# Fitting a nanobody to an NlpE N-terminal domain-containing protein

This site mixes exposed aromatic and aliphatic side chains with lysines and carboxylates, across strands, loops and short helical stretches. A binder has to cover the greasy parts without stranding charges away from water. The target is an NlpE N-terminal domain-containing protein from Moheibacter, possibly a single domain of it, and the binder is a nanobody.

Target sequence: MKILYFMLLLSSISFAQKQISLEEIPQNFDKKVTICDKIYGSYIIKSNGMTLLNVGKSYPDNPLTLAIFEKDLKNFSYIPADFLPEKSFCVTGKLILYKDKPEIILKSEKDIQIIENSQK

Starting nanobody: QVQLVESGGGLVQAGDSLRLSCAASGRSISDDNIGWFRQALGKEREFVAVITGGKGRTYYTDSVKGRFTISRDNAKNTVYLQMNSLKPEDTAVYYCARLEYKRDFDKSETTKKYYWGQGTQVTVSS

Computed backbone of the complex, before any changes:
Amino acid sequence: MKILYFMLLLSSISFAQKQISLEEIPQNFDKKVTICDKIYGSYIIKSNGMTLLNVGKSYPDNPLTLAIFEKDLKNFSYIPADFLPEKSFCVTGKLILYKDKPEIILKSEKDIQIIENSQK
Amino acid sequence: QVQLVESGGGLVQAGDSLRLSCAASGRSISDDNIGWFRQALGKEREFVAVITGGKGRTYYTDSVKGRFTISRDNAKNTVYLQMNSLKPEDTAVYYCARLEYKRDFDKSETTKKYYWGQGTQVTVSS
């Protein structure tokens, strides 16, 4: 009883321990992180159908991009490029340096949590 | 195919400077992300610095910020790591690598591949 309960608590704690700010990105390449911030815009790449979401600032100065493969759009109950701009959010995923810019890839709606509030 | 060869390592005193070179042959690396990594005895290989292709953005691990500078000379097809104010804790084998991320649109995956050099030893005595 206590051992099973203790293991469930450890799982919950583990998800909360890796939150970083945008300024901490260079120390966390290739690590699974949680980042909370605001989405400022979106773009759909016509040649491959990828959805890009600009975090922290508008393109091209955004310090982070969220990317969604076209095949994974079915895993969202909304259209990310239309819905997510101007939302505050937290994302959990592997942080990579893709070409010139830090990026987290989303596989489904479960990877991103929308924060509904009026501040900051 | 690209081949990477590191040079410039050696034995130095604390406070000294060294410049490591990562020379590429086979093709141009001007559009590649090139990183420096290091492995101290008994430790895992760790990220030190990276310079991106194109715009040449640079990123550094915290312990080397302000002391190390990564740079690129496209005419020589070479990436450098200038290491100033060296400390005994900087003692390691230093590796350069070409970092490649490739998207698999059929599997919705991004994979990473490193193309490593052979390494060069840096030893900093107190």
């Amino acid at each position: 009883m206590k051992i099973l309960y203790f293991m469930l608590l450890l799982s919950s704690i583990s998800f909360a321990q890796k939150q970083i700010s945008l300024e901490e990105i260079p120390q966390n390449f290739d690590k699974k992180v949680t980042i909370c911030d605001k989405i400022y815009g979106s773009y759909i790449i016509k040649s491959n159908g990828m959805t890009l979401l600009n975090v922290g600032k508008s393109y091209p100065d955004n310090p982070l991009t969220l990317a969604i493969f076209e095949k994974d759009l079915k895993n969202f109950s909304y259209i990310p490029a239309d819905f997510l701009p101007e939302k505050s959010f937290c994302v959990t995923g592997k942080l990579i340096l893709y070409k010139d810019k830090p990026e987290i890839i989303l596989k489904s709606e479960k990877d991103i949590q929308i924060i509904e509030n009026s501040q900051k | 195919q690209v081949q990477l060869v590191e040079s410039g390592g050696g034995l130095v005193q604390a406070g000294d400077s060294l410049r490591l070179s990562c020379a590429a042959s086979g093709r141009s690396i001007s559009d590649d992300n090139i990183g420096w990594f290091r492995q101290a005895l008994g430790k895992e290989r760790e990220f030190v610095a990276v310079i991106t292709g194109g715009k040449g953005r640079t990123y550094y691990t915290d312990s080397v910020k302000g002391r190390f500078t990564i740079s690129r000379d496209n005419a020589k097809n070479t990436v450098y790591l200038q290491m100033n104010s060296l400390k005994p804790e900087d003692t390691a084998v230093y590796y350069c690598a070409r970092l490649e991320y490739k998207r698999d649109f059929d599997k919705s995956e991004t994979t990473k591949k490193y193309y490593w050099g052979q390494g060069t030893q840096v030893t900093v005595s107190s």

All structures are predicted, and effects on binding come from scoring those models, not from measurement. Numbering runs sequentially along each chain rather than by an antibody scheme.

At the start, the nanobody's CDR2 lies against target Leu97 and Asp100, while its long CDR3 stretches from target Asp30 to the patch around Phe69. Each variant is compared with the reference, the best design so far.

## Serine 108 to glycine, threonine 110 to valine

This CDR3 pair is predicted to boost binding and becomes the reference. Gly108 gives up serine's packing against target Phe69 but keeps the backbone hydrogen bond to target Lys107. Val110 touches target Ile105, as threonine does, and also reaches Phe69, while framework Phe47 gains target Pro26. Trading a hydroxyl for a methyl plausibly suits this apolar patch, though neither mutation can be credited alone.

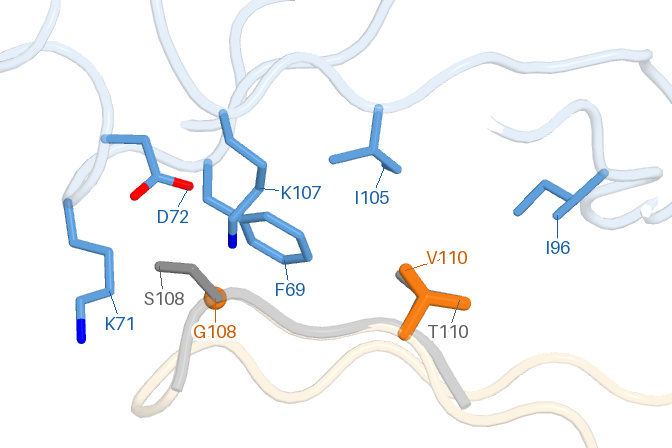
Serine 108 to glycine and threonine 110 to valine near target Phe69, Ile105 and Lys107, with old side chains gray, new ones orange and target residues blue. The close-ups each come from a single predicted structure, whose polar contacts are dashed; the description keeps to bonds found in a majority of the models.

## Glutamate 109 to methionine, lysine 112 to glycine

The score is essentially unchanged by these mutations, so the reference stands. Either side chain at 109 only grazes target Phe69 and Lys107. Gly112 loses the salt bridge to target Asp30, which suggests that the bridge is dispensable, unless methionine compensates.

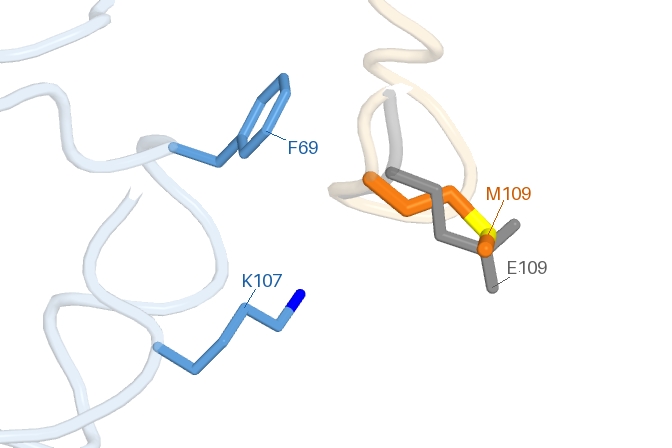
Glutamate 109 to methionine, beside target Phe69 and Lys107.

## Arginine 103 to histidine

Histidine scores about level with the reference and is not kept. It preserves this CDR3 position's packing against target Met50, Phe69 and Tyr98, and replaces the salt bridge to target Glu103 with a hydrogen bond. A full positive charge seems unnecessary here.

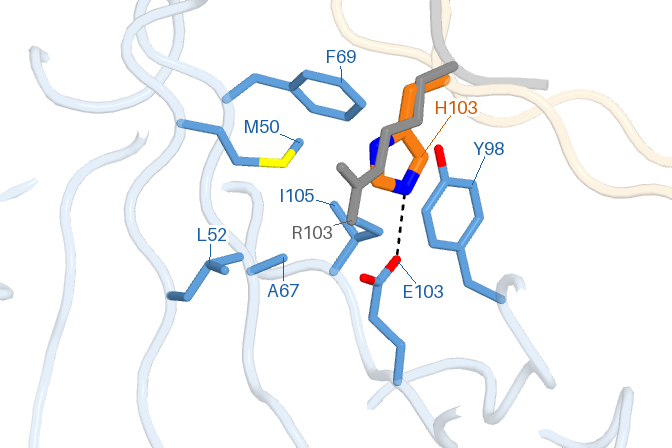
Arginine 103 to histidine, among target Met50, Phe69, Tyr98 and Glu103.

## Arginine 103 to phenylalanine, lysine 112 to histidine

Together these are predicted to diminish binding sharply. Phe103 keeps target Phe69 and Tyr98 and adds Ile105, but loses Met50 and Glu103. His112 merely brushes target Asp30 and Lys94, and binder Val110 slips off Phe69. A rigid ring may fit poorly, or losing both salt bridges may cost too much.

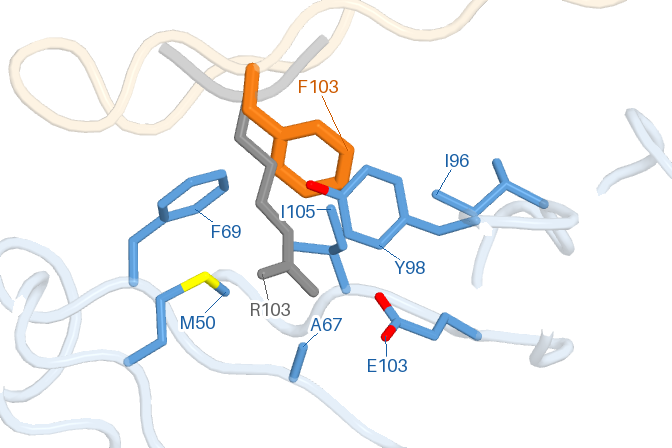
Arginine 103 to phenylalanine, with target Phe69, Tyr98, Glu103 and Ile105.

## Glycine 108 to proline

Proline is far inferior by the score. It retains the backbone bond to target Lys107 and adds packing against target Phe69, Lys71 and Asp72. Elsewhere, however, binder Phe47 leaves target Pro26 and Phe29, and binder Arg57 stops packing against target Asp100. Constraining the loop may shift how the whole nanobody sits.

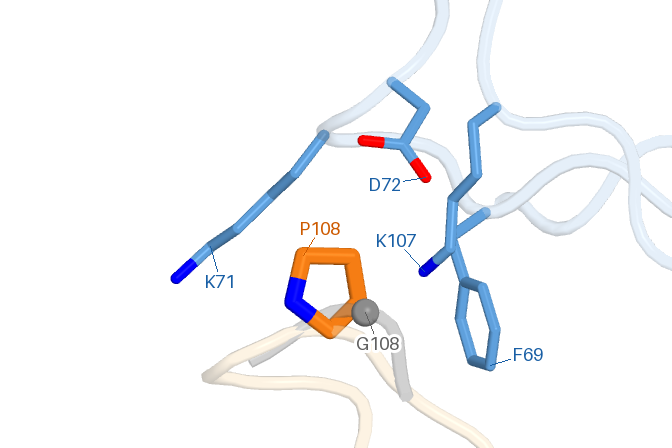
Glycine 108 to proline, facing target Phe69, Lys71, Asp72 and Lys107.

## Glycine 108 to leucine

With leucine, predicted binding diminishes. The backbone bond survives, and the new side chain meets target Phe69 and Lys71, but binder Val110 loses Phe69. The loop may need glycine's small size or torsional freedom more than extra packing.

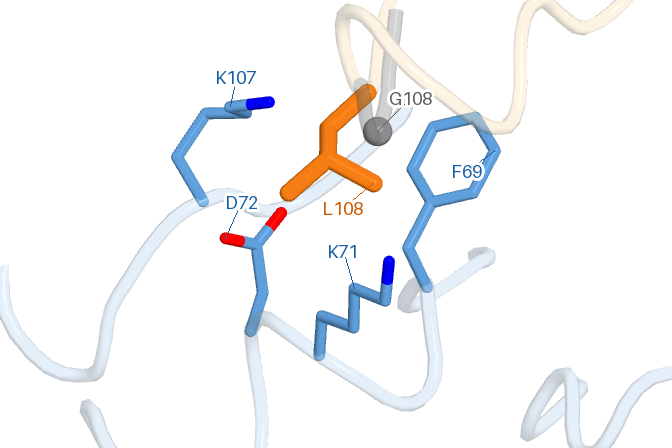
Glycine 108 to leucine, next to target Phe69 and Lys71.

## Lysine 112 to histidine, tyrosine 114 to arginine

This variant is markedly inferior by the score. Both CDR3 positions still engage target Asp30, but they swap roles: 112 goes from salt bridge to hydrogen bond, and 114 does the reverse. That exchange hardly explains so large a drop, although the tyrosine ring may matter.

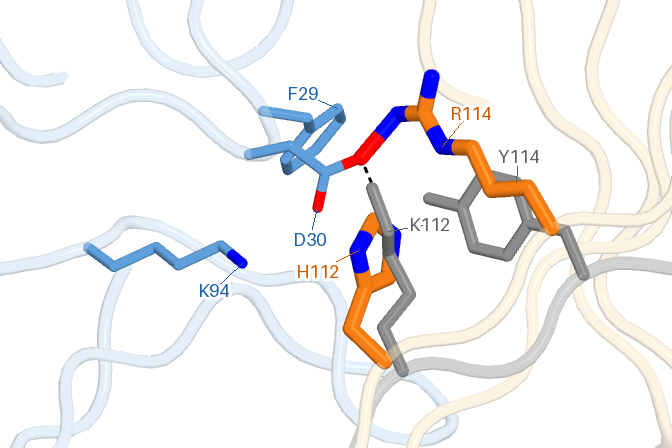
Lysine 112 to histidine and tyrosine 114 to arginine, around target Asp30.

## Arginine 57 to lysine, lysine 107 to arginine

These charge-preserving mutations are predicted to diminish binding. In CDR2, Lys57 reproduces arginine's packing and salt bridge with target Asp100, and still sits near the like charge of target Lys101. Binder residue 107 stays at the fringe of the interface. The contacts leave the loss unexplained.

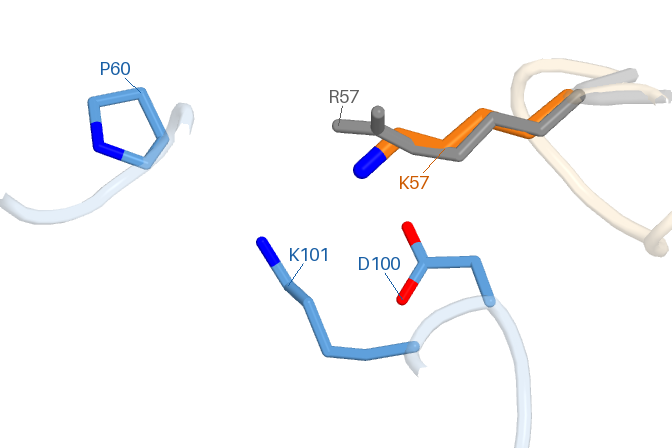
Arginine 57 to lysine, near target Asp100 and Lys101.

## Asparagine 33 to glutamine, arginine 57 to alanine

By the score this pair is far inferior, and the nanobody cannot be placed reliably on the target. In the reference, Asn33 of CDR1 hydrogen bonds to the backbone of target Lys99, and Arg57 pairs with target Asp100. Alanine cannot make that salt bridge and glutamine may overreach, so both holds on this target loop could be weakened.

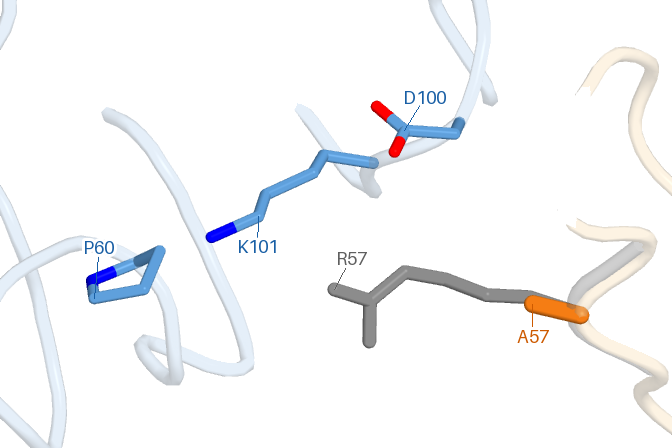
Arginine 57 to alanine, laid onto the reference pose near target Asp100 and Lys101.

## Arginine 103 to methionine

Methionine is predicted to boost binding and is carried forward. It stays against target Phe69 and Tyr98 while giving up Met50 and the Glu103 salt bridge, and binder Val110 loses Phe69. No added contact accounts for the gain. A flexible, uncharged chain may simply be cheaper to bury between aromatics than arginine, without histidine's polarity or phenylalanine's rigidity.

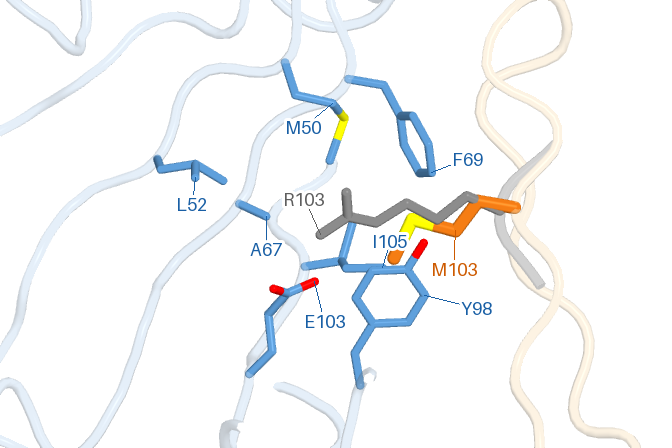
Arginine 103 to methionine, among target Met50, Phe69, Tyr98 and Glu103.

## Aspartate 106 to glutamine, lysine 113 to histidine

Against the new reference, this CDR3 pair is much inferior by the score. Residue 106 only skims target Lys71 before and after, and 113 makes no lasting contact. Binder Met103 gains target Met50, but Arg57 loses its packing and salt bridge with target Asp100. The damage looks indirect, perhaps transmitted through loop shape.

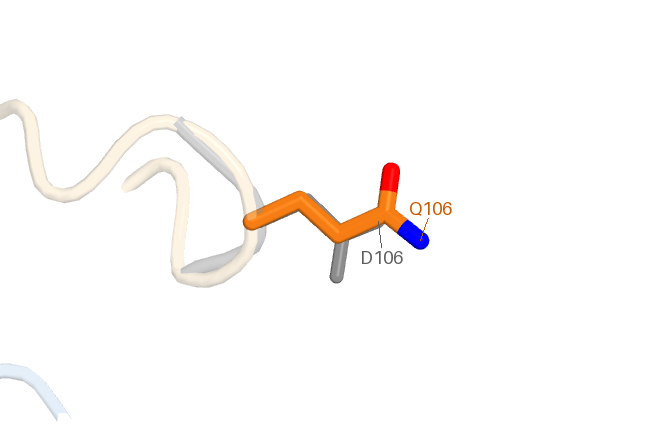
Aspartate 106 to glutamine, with no target residue near enough to draw.

## Phenylalanine 105 to serine, glutamate 109 to phenylalanine

Modelled binding diminishes steeply with these mutations. Phe105 in CDR3 covers target Asn48, Met50 and Phe69, whereas serine no longer reaches Met50, which binder Met103 picks up. Phe109 remains as peripheral as glutamate. Removing the ring at 105 is the likelier cause, though it is not tested alone.

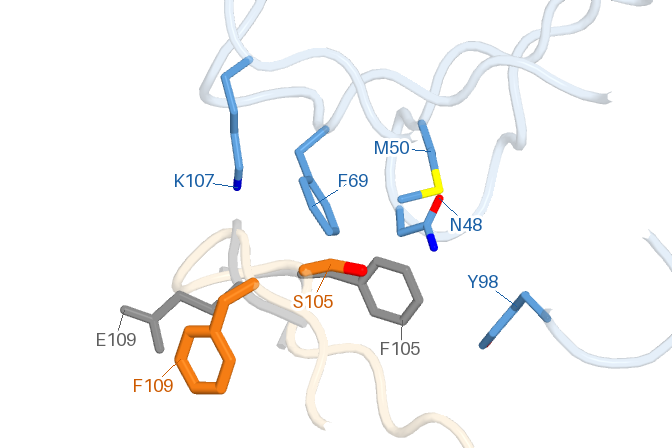
Phenylalanine 105 to serine and glutamate 109 to phenylalanine, with target Asn48, Met50, Phe69 and Lys107.

## Serine 28 to threonine

Threonine makes no appreciable difference to the score and is not adopted. Neither residue at this CDR1 position has a steady contact with the target.

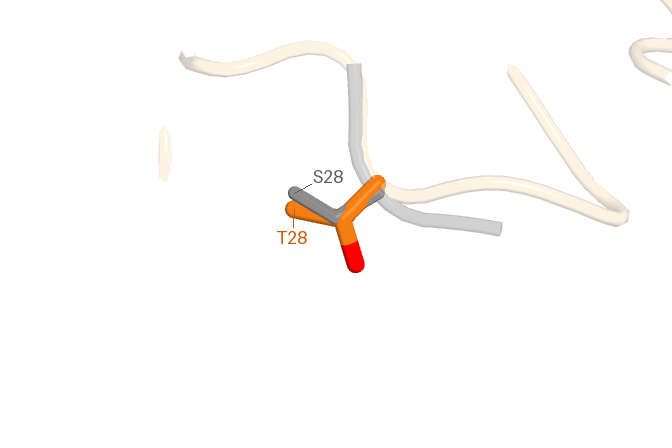
Serine 28 to threonine, with no target residue in drawing range.

## Leucine 99 to methionine, lysine 113 to histidine

This CDR3 variant is superior by the score, and both mutations join the reference. Met99 just reaches target Leu97, which leucine does not steadily touch, and residue 113 remains off the interface. Binder Tyr114 adds packing against target Asp30, while Tyr101 loses its packing against target Leu97 and Tyr98. The loop may settle differently, but the contacts do not say which mutation helps.

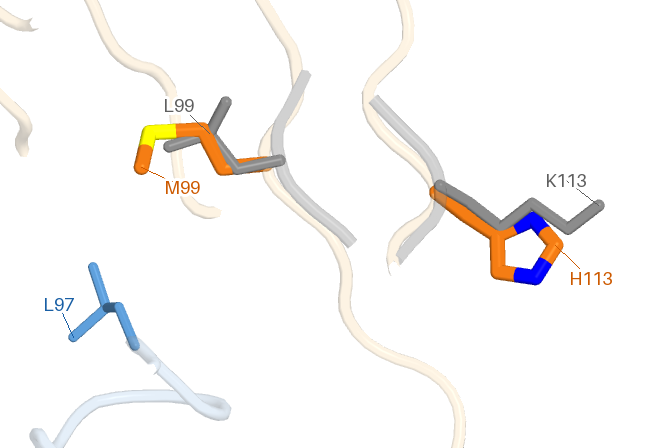
Leucine 99 to methionine and lysine 113 to histidine, with target Leu97.

## Methionine 99 to tyrosine

Tyrosine is predicted to diminish binding greatly. Like methionine, it only grazes target Leu97. Binder Tyr101 regains target Leu97 and Tyr98, and Tyr59 also meets Leu97, but Tyr114 loses its packing against target Asp30. The bulky ring may crowd the base of CDR3, outweighing the added contacts.

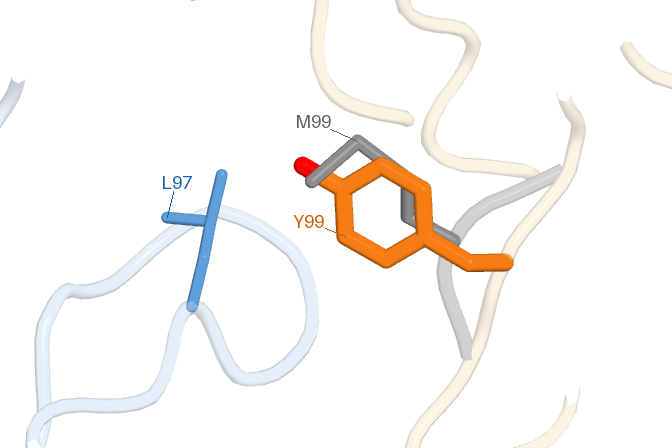
Methionine 99 to tyrosine, beside target Leu97.

## Glycine 53 to alanine, glycine 108 to histidine

Replacing these glycines gives an inferior score. Ala53 in CDR2 comes into light contact with target Asp100, and binder Arg57 loses its salt bridge there. His108 keeps the backbone bond, lies against target Phe69, Lys71 and Asp72, and hydrogen bonds to Asp72. Added contacts at 108 again accompany a loss, although Ala53 could be responsible.

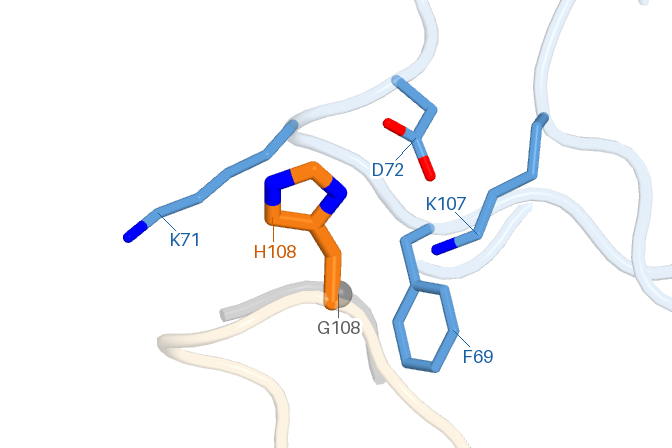
Glycine 108 to histidine, facing target Phe69, Lys71, Asp72 and Lys107.

## Tyrosine 59 to methionine, methionine 103 to leucine

The combination is expected to diminish binding severely. Tyr59 in CDR2 rests on target Pro26, Phe29 and Pro102, whereas methionine meets only Gln27, and binder Phe47 also loses Pro26 and Phe29. Leu103 keeps target Phe69 and Tyr98. This points to disruption of the aromatic cluster around 59, without clearing leucine.

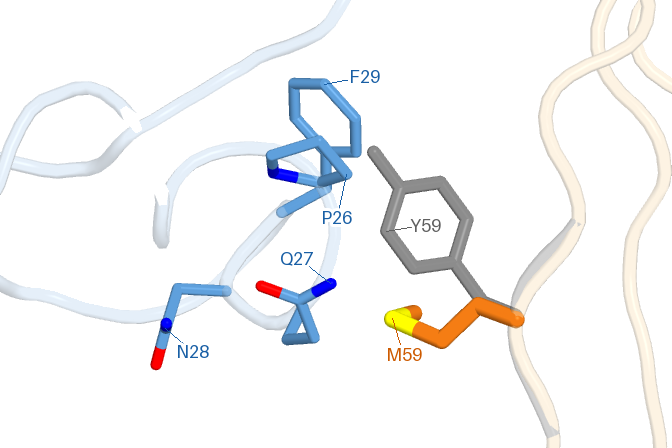
Tyrosine 59 to methionine, with the old binder laid onto the new pose near target Pro26, Gln27 and Phe29.

## The resulting design and what the target wants

The best design carries leucine 99 to methionine, arginine 103 to methionine, serine 108 to glycine, threonine 110 to valine and lysine 113 to histidine, all in CDR3. It is far superior to the start by the score, and its interface is confidently predicted.

Final nanobody: QVQLVESGGGLVQAGDSLRLSCAASGRSISDDNIGWFRQALGKEREFVAVITGGKGRTYYTDSVKGRFTISRDNAKNTVYLQMNSLKPEDTAVYYCARMEYKMDFDKGEVTKHYYWGQGTQVTVSS

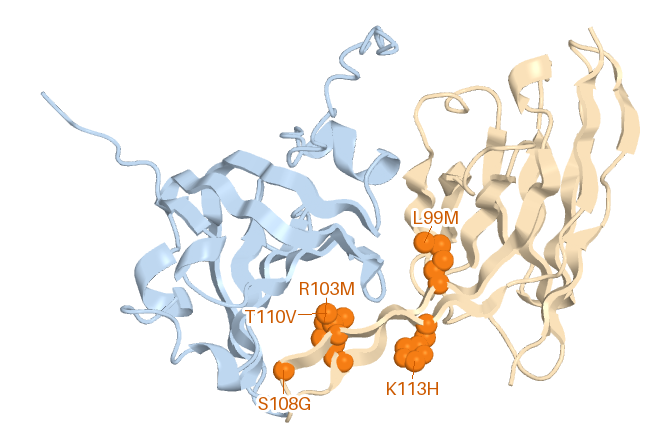
The final complex, with the target pale blue, the binder pale orange and side chains that differ from the start as orange spheres.

The predictions favor hydrophobic cover on two patches. Aromatic binder residues Phe47 and Tyr59 lie over target Pro26 and Phe29, while flexible Met103 and aromatic Phe105 meet the surface around target Phe69. They also favor glycine at 108, whose backbone bonds to target Lys107, and methionine over tyrosine at 99.

Binder Val50 and Thr52 cover target Leu97, and polar groups complete the interface. Asn33 bonds to the backbone of target Lys99, basic Lys55 and Arg57 pair with target Asp100, and Tyr101, Lys112 and Tyr114 engage target Asp30.

The models argue against bulk or rigidity at 108 and, on the evidence of paired mutations, against removing the rings at 59, 105 and 114 or disturbing the hold on the target's Asp100 loop. The salt bridge to target Glu103 appears expendable, and extra contacts alone are a poor guide to predicted binding.